Designing a minibinder against bacterial lactoylglutathione lyase

This site on bacterial lactoylglutathione lyase is built largely of β-strands, with hydrophobic side chains set among histidines and charged groups. A binder must cover the greasy surface while replacing the hydrogen bonds that polar groups lose when water is displaced.

Target sequence: MIDHVSIKVSDLEESRKFYEKAFESLDYKIDFGELGVFWAFDVKKGLFEIIQANKDEEVMPIHVAFRVNSKRLVDSFYRSAIEAGGKDNGKPEPCPEYTKTYYAGFVFDPDGHNIEVMMD

Starting binder, 89 residues: MVEIRNRDFVVVLFLERNGDGKDLHIRIYDVDDDSGDYEEEVFEDLPPDTEPSVLFDAEDDDDDVRVVAVQDAPRRRYALASLRDLRRR

Predicted structure:
């Protein structure tokens, strides 16, 4: 269905370093890009792109969630993202208010984008 | 702004400030249509902590682009729309 999700970031190289580090445990790696313009991460069934915002462009926070297949991957993503300089927005834990088996962690990226990794 | 693409559509989500709140714009462009035309839905006067949300779901062929509002505490989700619902109009 979805083969491509793109978000704007205020400092492309800062965000590239963050996502490369945060995504290491998920094996989501840069597939291609253009310095100063964008980077595309292969997130297994599609592309996640970070795109350099224009100097006058306000980057308003959004939320992206990535489904994985184990609690260990959720935990590892959260740990790596915090180590990459992300801000805590919810340590990995069950979220039964969503579904009975929902387990998720949340981290803010450098622009305040709310990045979630989850399983259920 | 979030841009979401599949084989048939490009969906652009963006927020505009409106006084103390936010308006969420959802624009749907047909990939095959070079005119720049789009269908649009606007959700007005959303809470200021509203974030448009996309789930990247690798495991579900039946999955859809879902647009929800996320409130930062206690991370409640309010369903606003899905691509299937918007296309039924």
């Amino acid at each position: 269905m979805i083969d491509h999700v793109s978000i704007k970031v205020s400092d492309l190289e800062e965000s590239r370093k963050f996502y490369e580090k945060a995504f290491e445990s998920l094996d989501y790696k840069i597939d291609f890009g253009e310095l100063g313009v964008f980077w595309a991460f292969d997130v297994k069934k599609g592309l996640f792109e970070i795109i350099q915002a224009n100097k006058d462009e306000e980057v308003m926070p959004i939320h992206v969630a990535f489904r994985v297949n184990s609690k260990r991957l959720v935990d590892s993503f959260y740990r790596s993202a915090i180590e990459a300089g992300g801000k805590d927005n919810g340590k990995p834990e069950p979220c039964p208010e969503y579904t009975k088996t929902y387990y998720a962690g949340f981290v803010f990226d450098p622009d305040g984008h709310n990045i979630e990794v989850m399983m259920d | 702004m979030v841009e979401i693409r599949n084989r048939d559509f490009v969906v652009v989500l963006f927020l505009e400030r409106n006084g103390d709140g936010k308006d969420l714009h959802i624009r749907i462009y047909d990939v095959d249509d070079d005119s720049g035309d789009y269908e649009e839905e606007v959700f007005e006067d959303l809470p200021p902590d509203t974030e448009p949300s996309v789930l990247f779901d690798a495991e579900d062929d039946d999955d859809d682009v879902r647009v929800v509002a996320v409130q930062d505490a206690p991370r409640r989700r309010y369903a606003l729309a899905s691509l299937r619902d918007l296309r039924r109009r």

All structures here are computed, and each mutation's effect is inferred from a model's assessment of the interface rather than measured. Each step mutates the best binder so far, called the incumbent.

1. Q: Is E3L/A58P a predicted improvement over the starting binder? Binder Glu3 pairs its backbone with target Ser6, and binder Ala58 rests against target Lys45. A: Yes, an improvement, and it becomes the incumbent. Both contacts persist, and binder Asp62 gains a backbone hydrogen bond to target Met1. Proline may stiffen its loop usefully, though either mutation could be responsible.

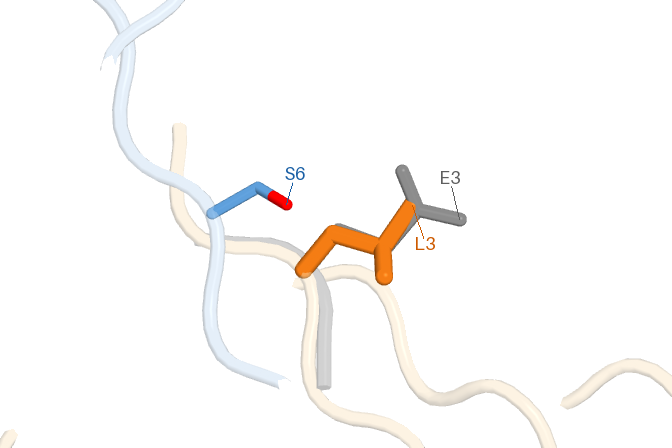
E3L beside target Ser6, with the old side chain gray, the new one orange and the target blue. Dashes in these pictures mark polar contacts in a single prediction; the text goes by what most predictions agree on, which may be fewer bonds.

2. Q: Does L15K/D62W lose predicted affinity? Binder Leu15 touches target Met60, and binder Asp62 bonds to the backbone of target Met1. A: Yes, affinity is lost in the model. Lys15 still reaches the methionine, but Trp62 gives up the backbone bond. That loss, or a charge beside a greasy side chain, may explain the decline.

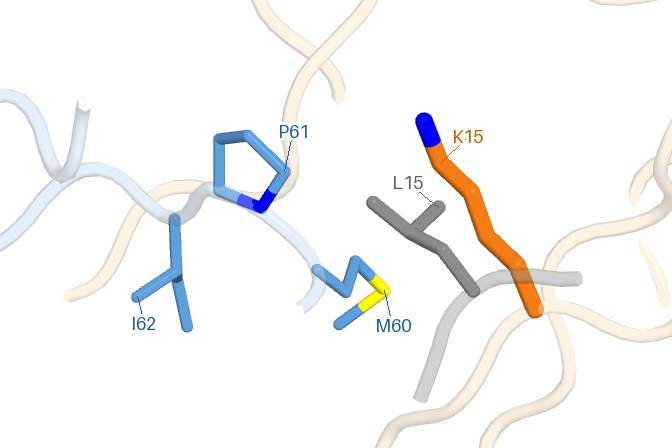
L15K with target Met60, Pro61 and Ile62.

3. Q: True or false: N6D/F56A would boost predicted affinity. Binder Asn6 grazes the target's first three residues, while binder Phe56 nestles among target His4, Val5, Val43, Phe48 and Phe66. A: False; predicted affinity falls sharply. No reliable pose emerges. Alanine probably leaves a hydrophobic pocket unfilled, although Asp6 may contribute.

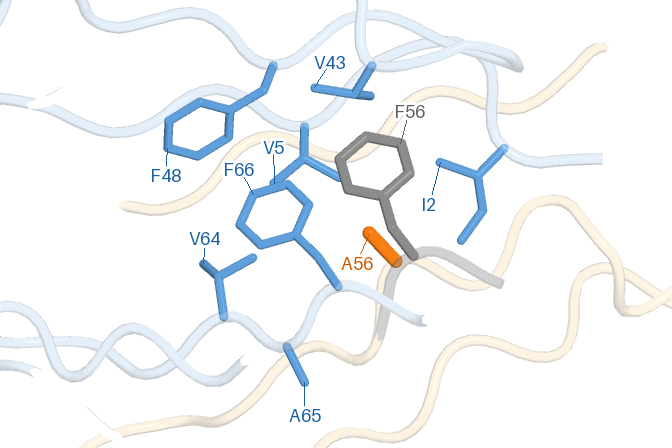
F56A among target Val5, Val43, Phe48 and Phe66.

4. Q: True or false: R5A/E51D strengthens modelled binding. Binder Arg5 pairs with the backbone of target Asp3 and His4 and leans on the histidine; binder Glu51 touches target Ile62 and hydrogen-bonds to target Asn114. A: False; modelled binding gets far weaker. The placement becomes uncertain. Alanine may sacrifice packing, and aspartate may be too short for the hydrogen bond.

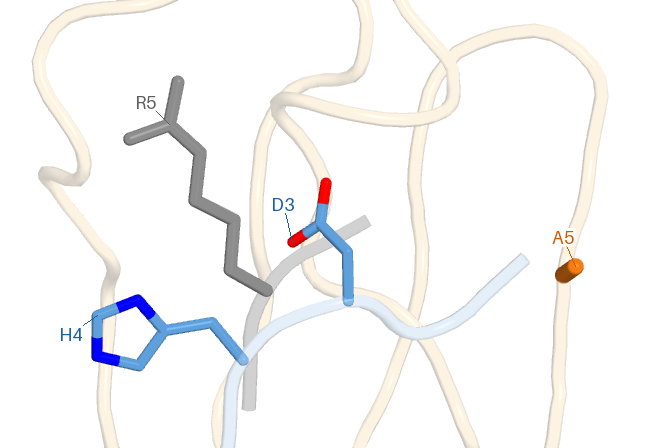
R5A laid onto the earlier pose, beside target Asp3 and His4.

5. Q: What is the predicted effect of E51D/R75Y on binding? Binder Glu51 contacts target Ile62 and Asn114; binder Arg75 hydrogen-bonds to target Asn89 and lies against target Phe106. A: Negative, and strongly so. The model cannot settle on a pose. Two failures sharing E51D suggest that glutamate's reach matters, but neither isolates it.

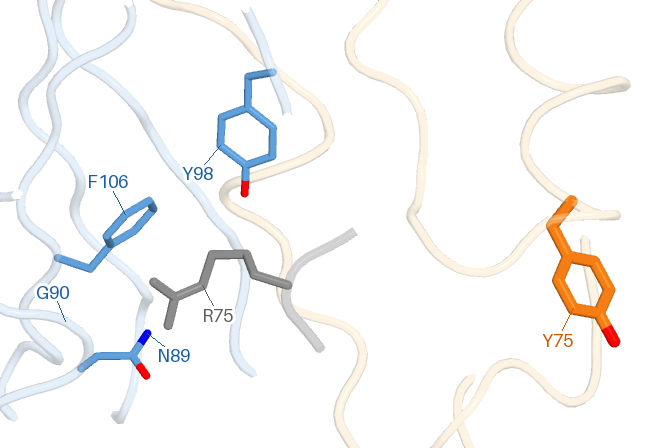
R75Y laid onto the earlier pose, near target Asn89, Tyr98 and Phe106.

6. Q: Is R17A/F56A a predicted improvement over the incumbent? Binder Arg17 forms a salt bridge with target Glu58 and touches target Met60, while binder Phe56 fills its pocket. A: No, it is a large step backward. No dependable complex results. Losing the phenyl ring is again a likely cause, perhaps compounded by removing the charge.

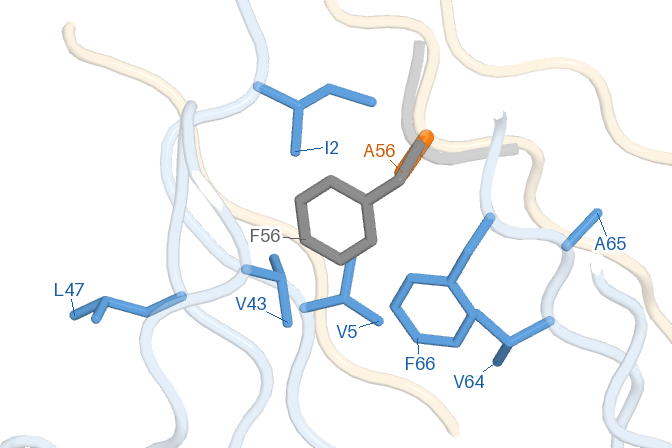
F56A among target Val5, Val43, Leu47 and Phe66.

7. Q: Does V2P/R17K lose predicted affinity? Binder Val2 touches target Ile7 and Ile62, and binder Arg17 engages target Glu58 and Met60. A: Yes, predicted affinity drops. Pro2 meets target Met60 and Ile62, while Lys17 loses the salt bridge. Lysine may lack the reach, and proline may distort the first strand.

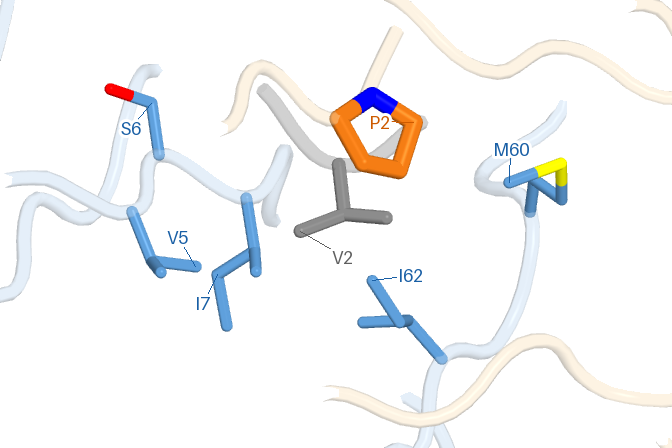
V2P near target Ile7, Met60 and Ile62.

8. Q: True or false: L3I/R7L would boost computed affinity. Binder Leu3 pairs its backbone with target Ser6, and binder Arg7 only brushes target Met1. A: False; computed affinity goes far down. The binder has no trustworthy placement, and these modest contacts do not explain so large a loss.

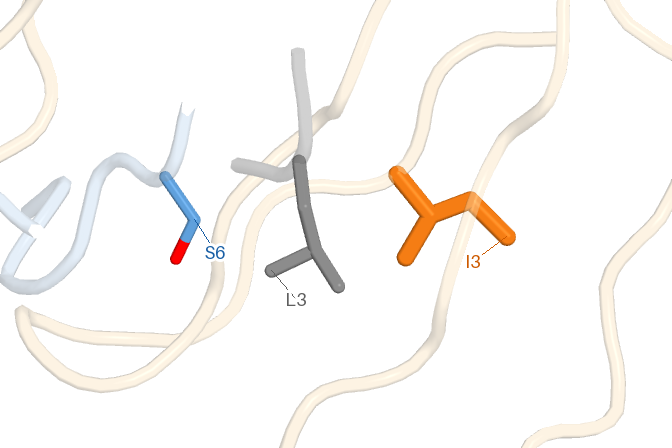
L3I laid onto the earlier pose, beside target Ser6.

9. Q: True or false: E16L/S53R strengthens predicted binding. Binder Glu16 skims target Met60, and binder Ser53 sits against target His63. A: False; predicted binding weakens. Leu16 stays peripheral. Arg53 bonds to target Tyr102 and Glu116, but binder Arg77 loses its own bridge to that glutamate. The two arginines probably compete for one partner.

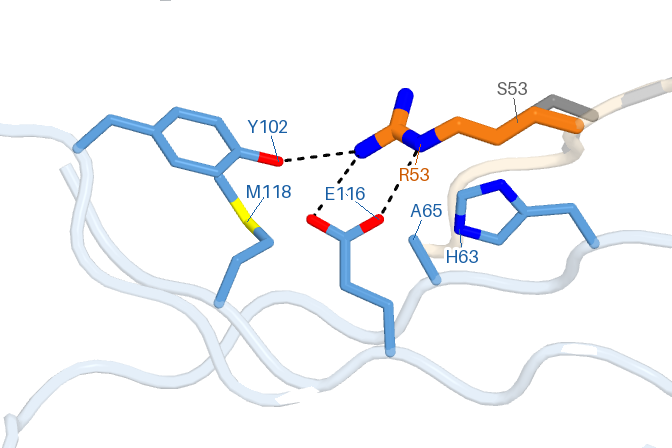
S53R with target His63, Tyr102 and Glu116.

10. Q: What is the predicted effect of D61F/D63I on binding? Binder Asp61 hardly reaches target Met1, whose backbone hydrogen-bonds to binder Asp63. A: Strongly negative. The pose becomes unreliable. Isoleucine's side chain cannot make that bond, and two hydrophobic residues may unsettle this acidic loop.

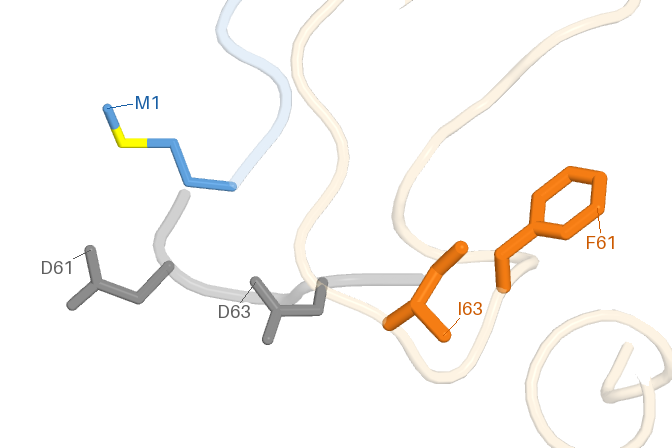
D61F/D63I laid onto the earlier pose, near target Met1.

11. Q: Is N6L/D57Y a predicted improvement over the incumbent? Binder Asn6 grazes the target's N-terminus, and binder Asp57 forms a salt bridge with target Arg67. A: No, it is a step backward. Leu6 touches target Ile2, and Tyr57 covers target Arg67 and Met118. However, target Arg67 loses both the bridge and its backbone bond to binder Phe56, which may outweigh the added packing.

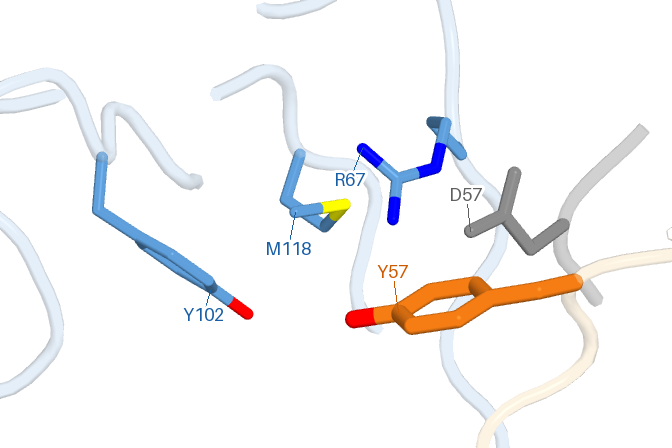
D57Y with target Arg67, Tyr102 and Met118.

12. Q: Does V2L/L15P lose predicted affinity? Binder Val2 touches target Ile7 and Ile62, and binder Leu15 touches target Met60. A: No, it gains predicted affinity and becomes the incumbent. Leu2 retains target Ile62 and Pro15 retains target Met60. Binder Leu3, Glu51 and Val54 add packing against target Ser6, Pro61 and Val64, respectively. The strands may seat more snugly, though neither mutation can be credited alone.

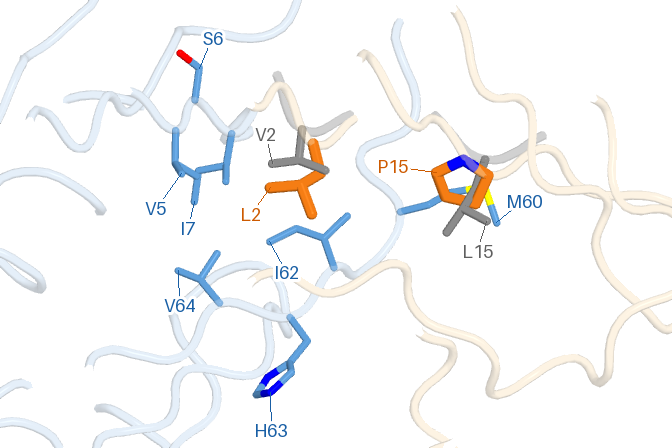
V2L/L15P near target Ile7, Met60 and Ile62.

13. Q: True or false: S53G would boost predicted affinity. Binder Ser53, in the fifth strand, lies against target His63. A: True, predicted affinity goes up, giving a new incumbent. Gly53 scarcely meets the histidine. Binder Pro15, Glu51 and Glu59 gain packing against target Ile62, Asn114 and Lys45, respectively, while some other packing is lost. Removing the side chain may let the strand settle more comfortably.

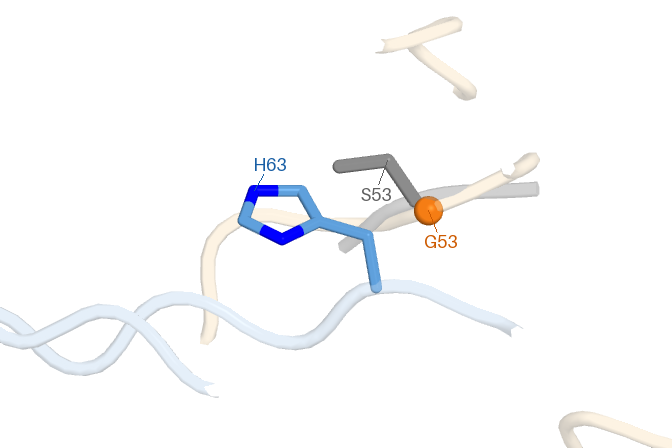
S53G beside target His63.

14. Q: True or false: R7G strengthens modelled binding. Binder Arg7, in a loop, makes only glancing contact with target Met1. A: False; modelled binding is essentially unchanged, and the incumbent stays. Gly7 remains marginal, and a few contacts elsewhere lapse without evident cost. The arginine side chain appears dispensable.

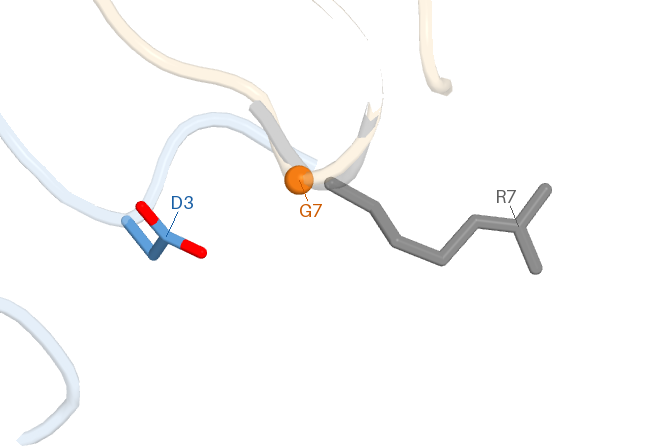
R7G near target Asp3.

15. Q: What is the predicted effect of K22Y/L55Q on binding? Binder Lys22 brushes target Met60, while binder Leu55 lies across target Ala65, Arg67 and Met118. A: Negative. Tyr22 gains packing against target Met60, but Gln55 makes no lasting contact, and binder Val54 loses its backbone bonds to target His63 and Ala65. Leucine's hydrophobic packing probably helps hold this strand down.

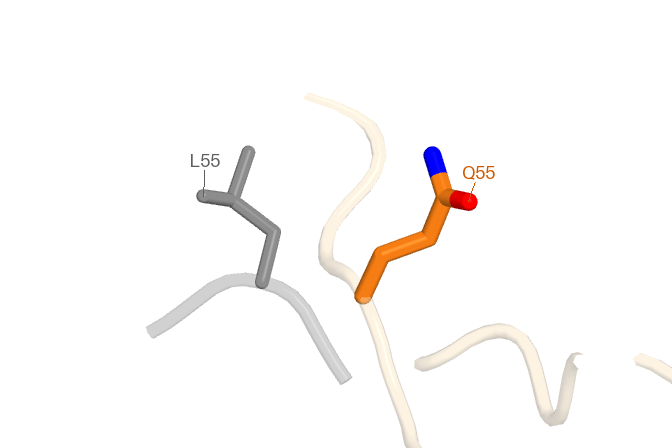
L55Q, with the old binder laid onto the new pose and no target residue close enough to draw.

16. Q: Is L2V/N6G a predicted improvement over the incumbent? Binder Leu2 touches target Ile62, and binder Asn6 skims target Met1 and Ile2. A: No, it is a large step backward. Val2 meets target Ile7 and Ile62, Gly6 stays peripheral, and binder Leu3, Pro52 and Leu55 each lose some packing. Earlier incumbents carry Val2, so a loop loosened by glycine is a plausible but unproven cause.

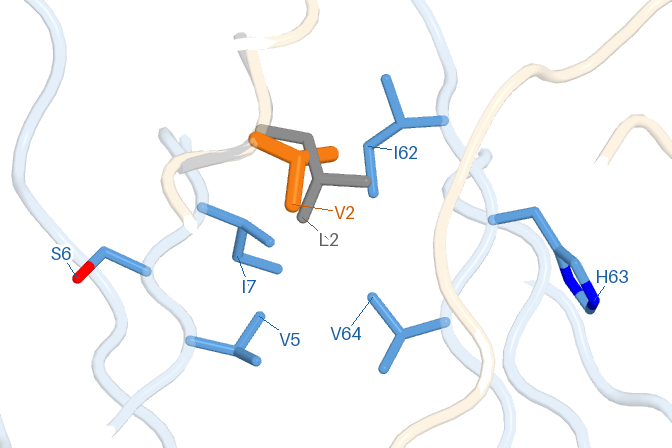
L2V near target Ile7 and Ile62.

17. Q: Does F9V/D63P lose predicted affinity? Binder Phe9 has no consistent target contact, and binder Asp63 hydrogen-bonds to the backbone of target Met1. A: Yes, much predicted affinity is lost. Pro63 rests against target Met1 and Ile2 without that bond, and binder Asp62 loses its backbone bond too. Proline may misshape the loop, or Val9 may weaken the binder's own fold.

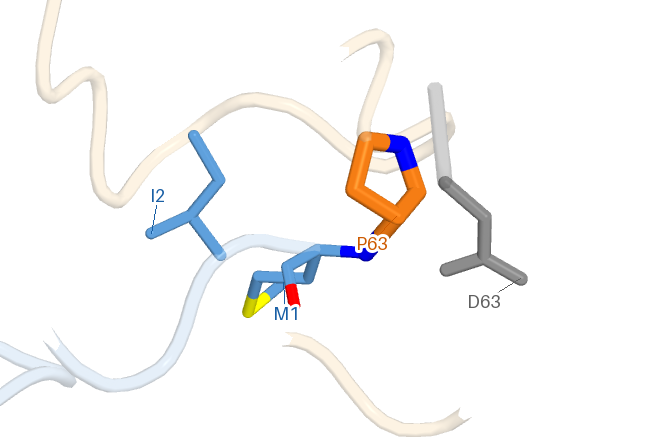
D63P beside target Met1 and Ile2.

The best design is the incumbent from step 13. It carries V2L/E3L/L15P/S53G/A58P and is predicted to bind far better than the start.

Final sequence: MLLIRNRDFVVVLFPERNGDGKDLHIRIYDVDDDSGDYEEEVFEDLPPDTEPGVLFDPEDDDDDVRVVAVQDAPRRRYALASLRDLRRR

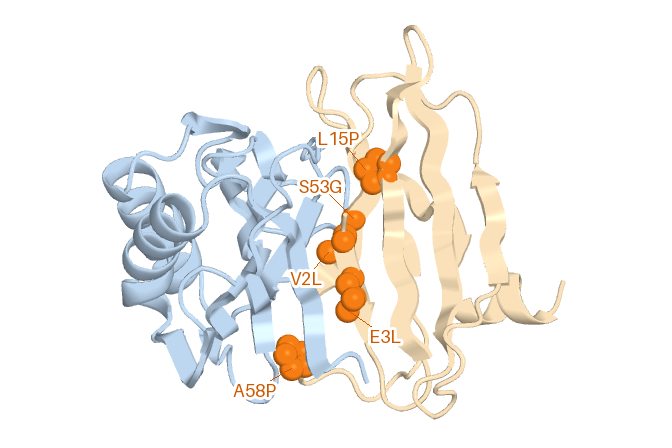
The final complex, with the target pale blue, the binder pale orange and side chains that differ from the start as orange spheres.

The predictions favor a binder that pairs two strands with the target's backbone: binder residues 3 and 5 along target Asp3, His4 and Ser6, and binder residues 52, 54 and 56 along target His63 and Ala65. Hydrophobic side chains support this pairing. Binder Phe56 fills the pocket around target Val5, Val43 and Phe66, binder Leu55 covers target Ala65 and Met118, and binder Leu2 and Pro15 gather at target Ile62. Glycine at binder position 53 is the only gain traced to a single mutation.

Around this core, the favored designs keep polar side chains with suitable charge and reach. Binder Arg17, Glu51, Asp57, Arg75 and Arg77 meet target Glu58, Asn114, Arg67, Asn89 and Glu116, respectively, while binder Asp62 and Asp63 hold target Met1. Although the losses all come from paired mutations, the predictions argue against shrinking binder Phe56, making Leu55 polar, shortening Glu51 or Arg17, replacing Asn6, adding a competing arginine at position 53, or trading hydrogen bonds and salt bridges for extra bulk.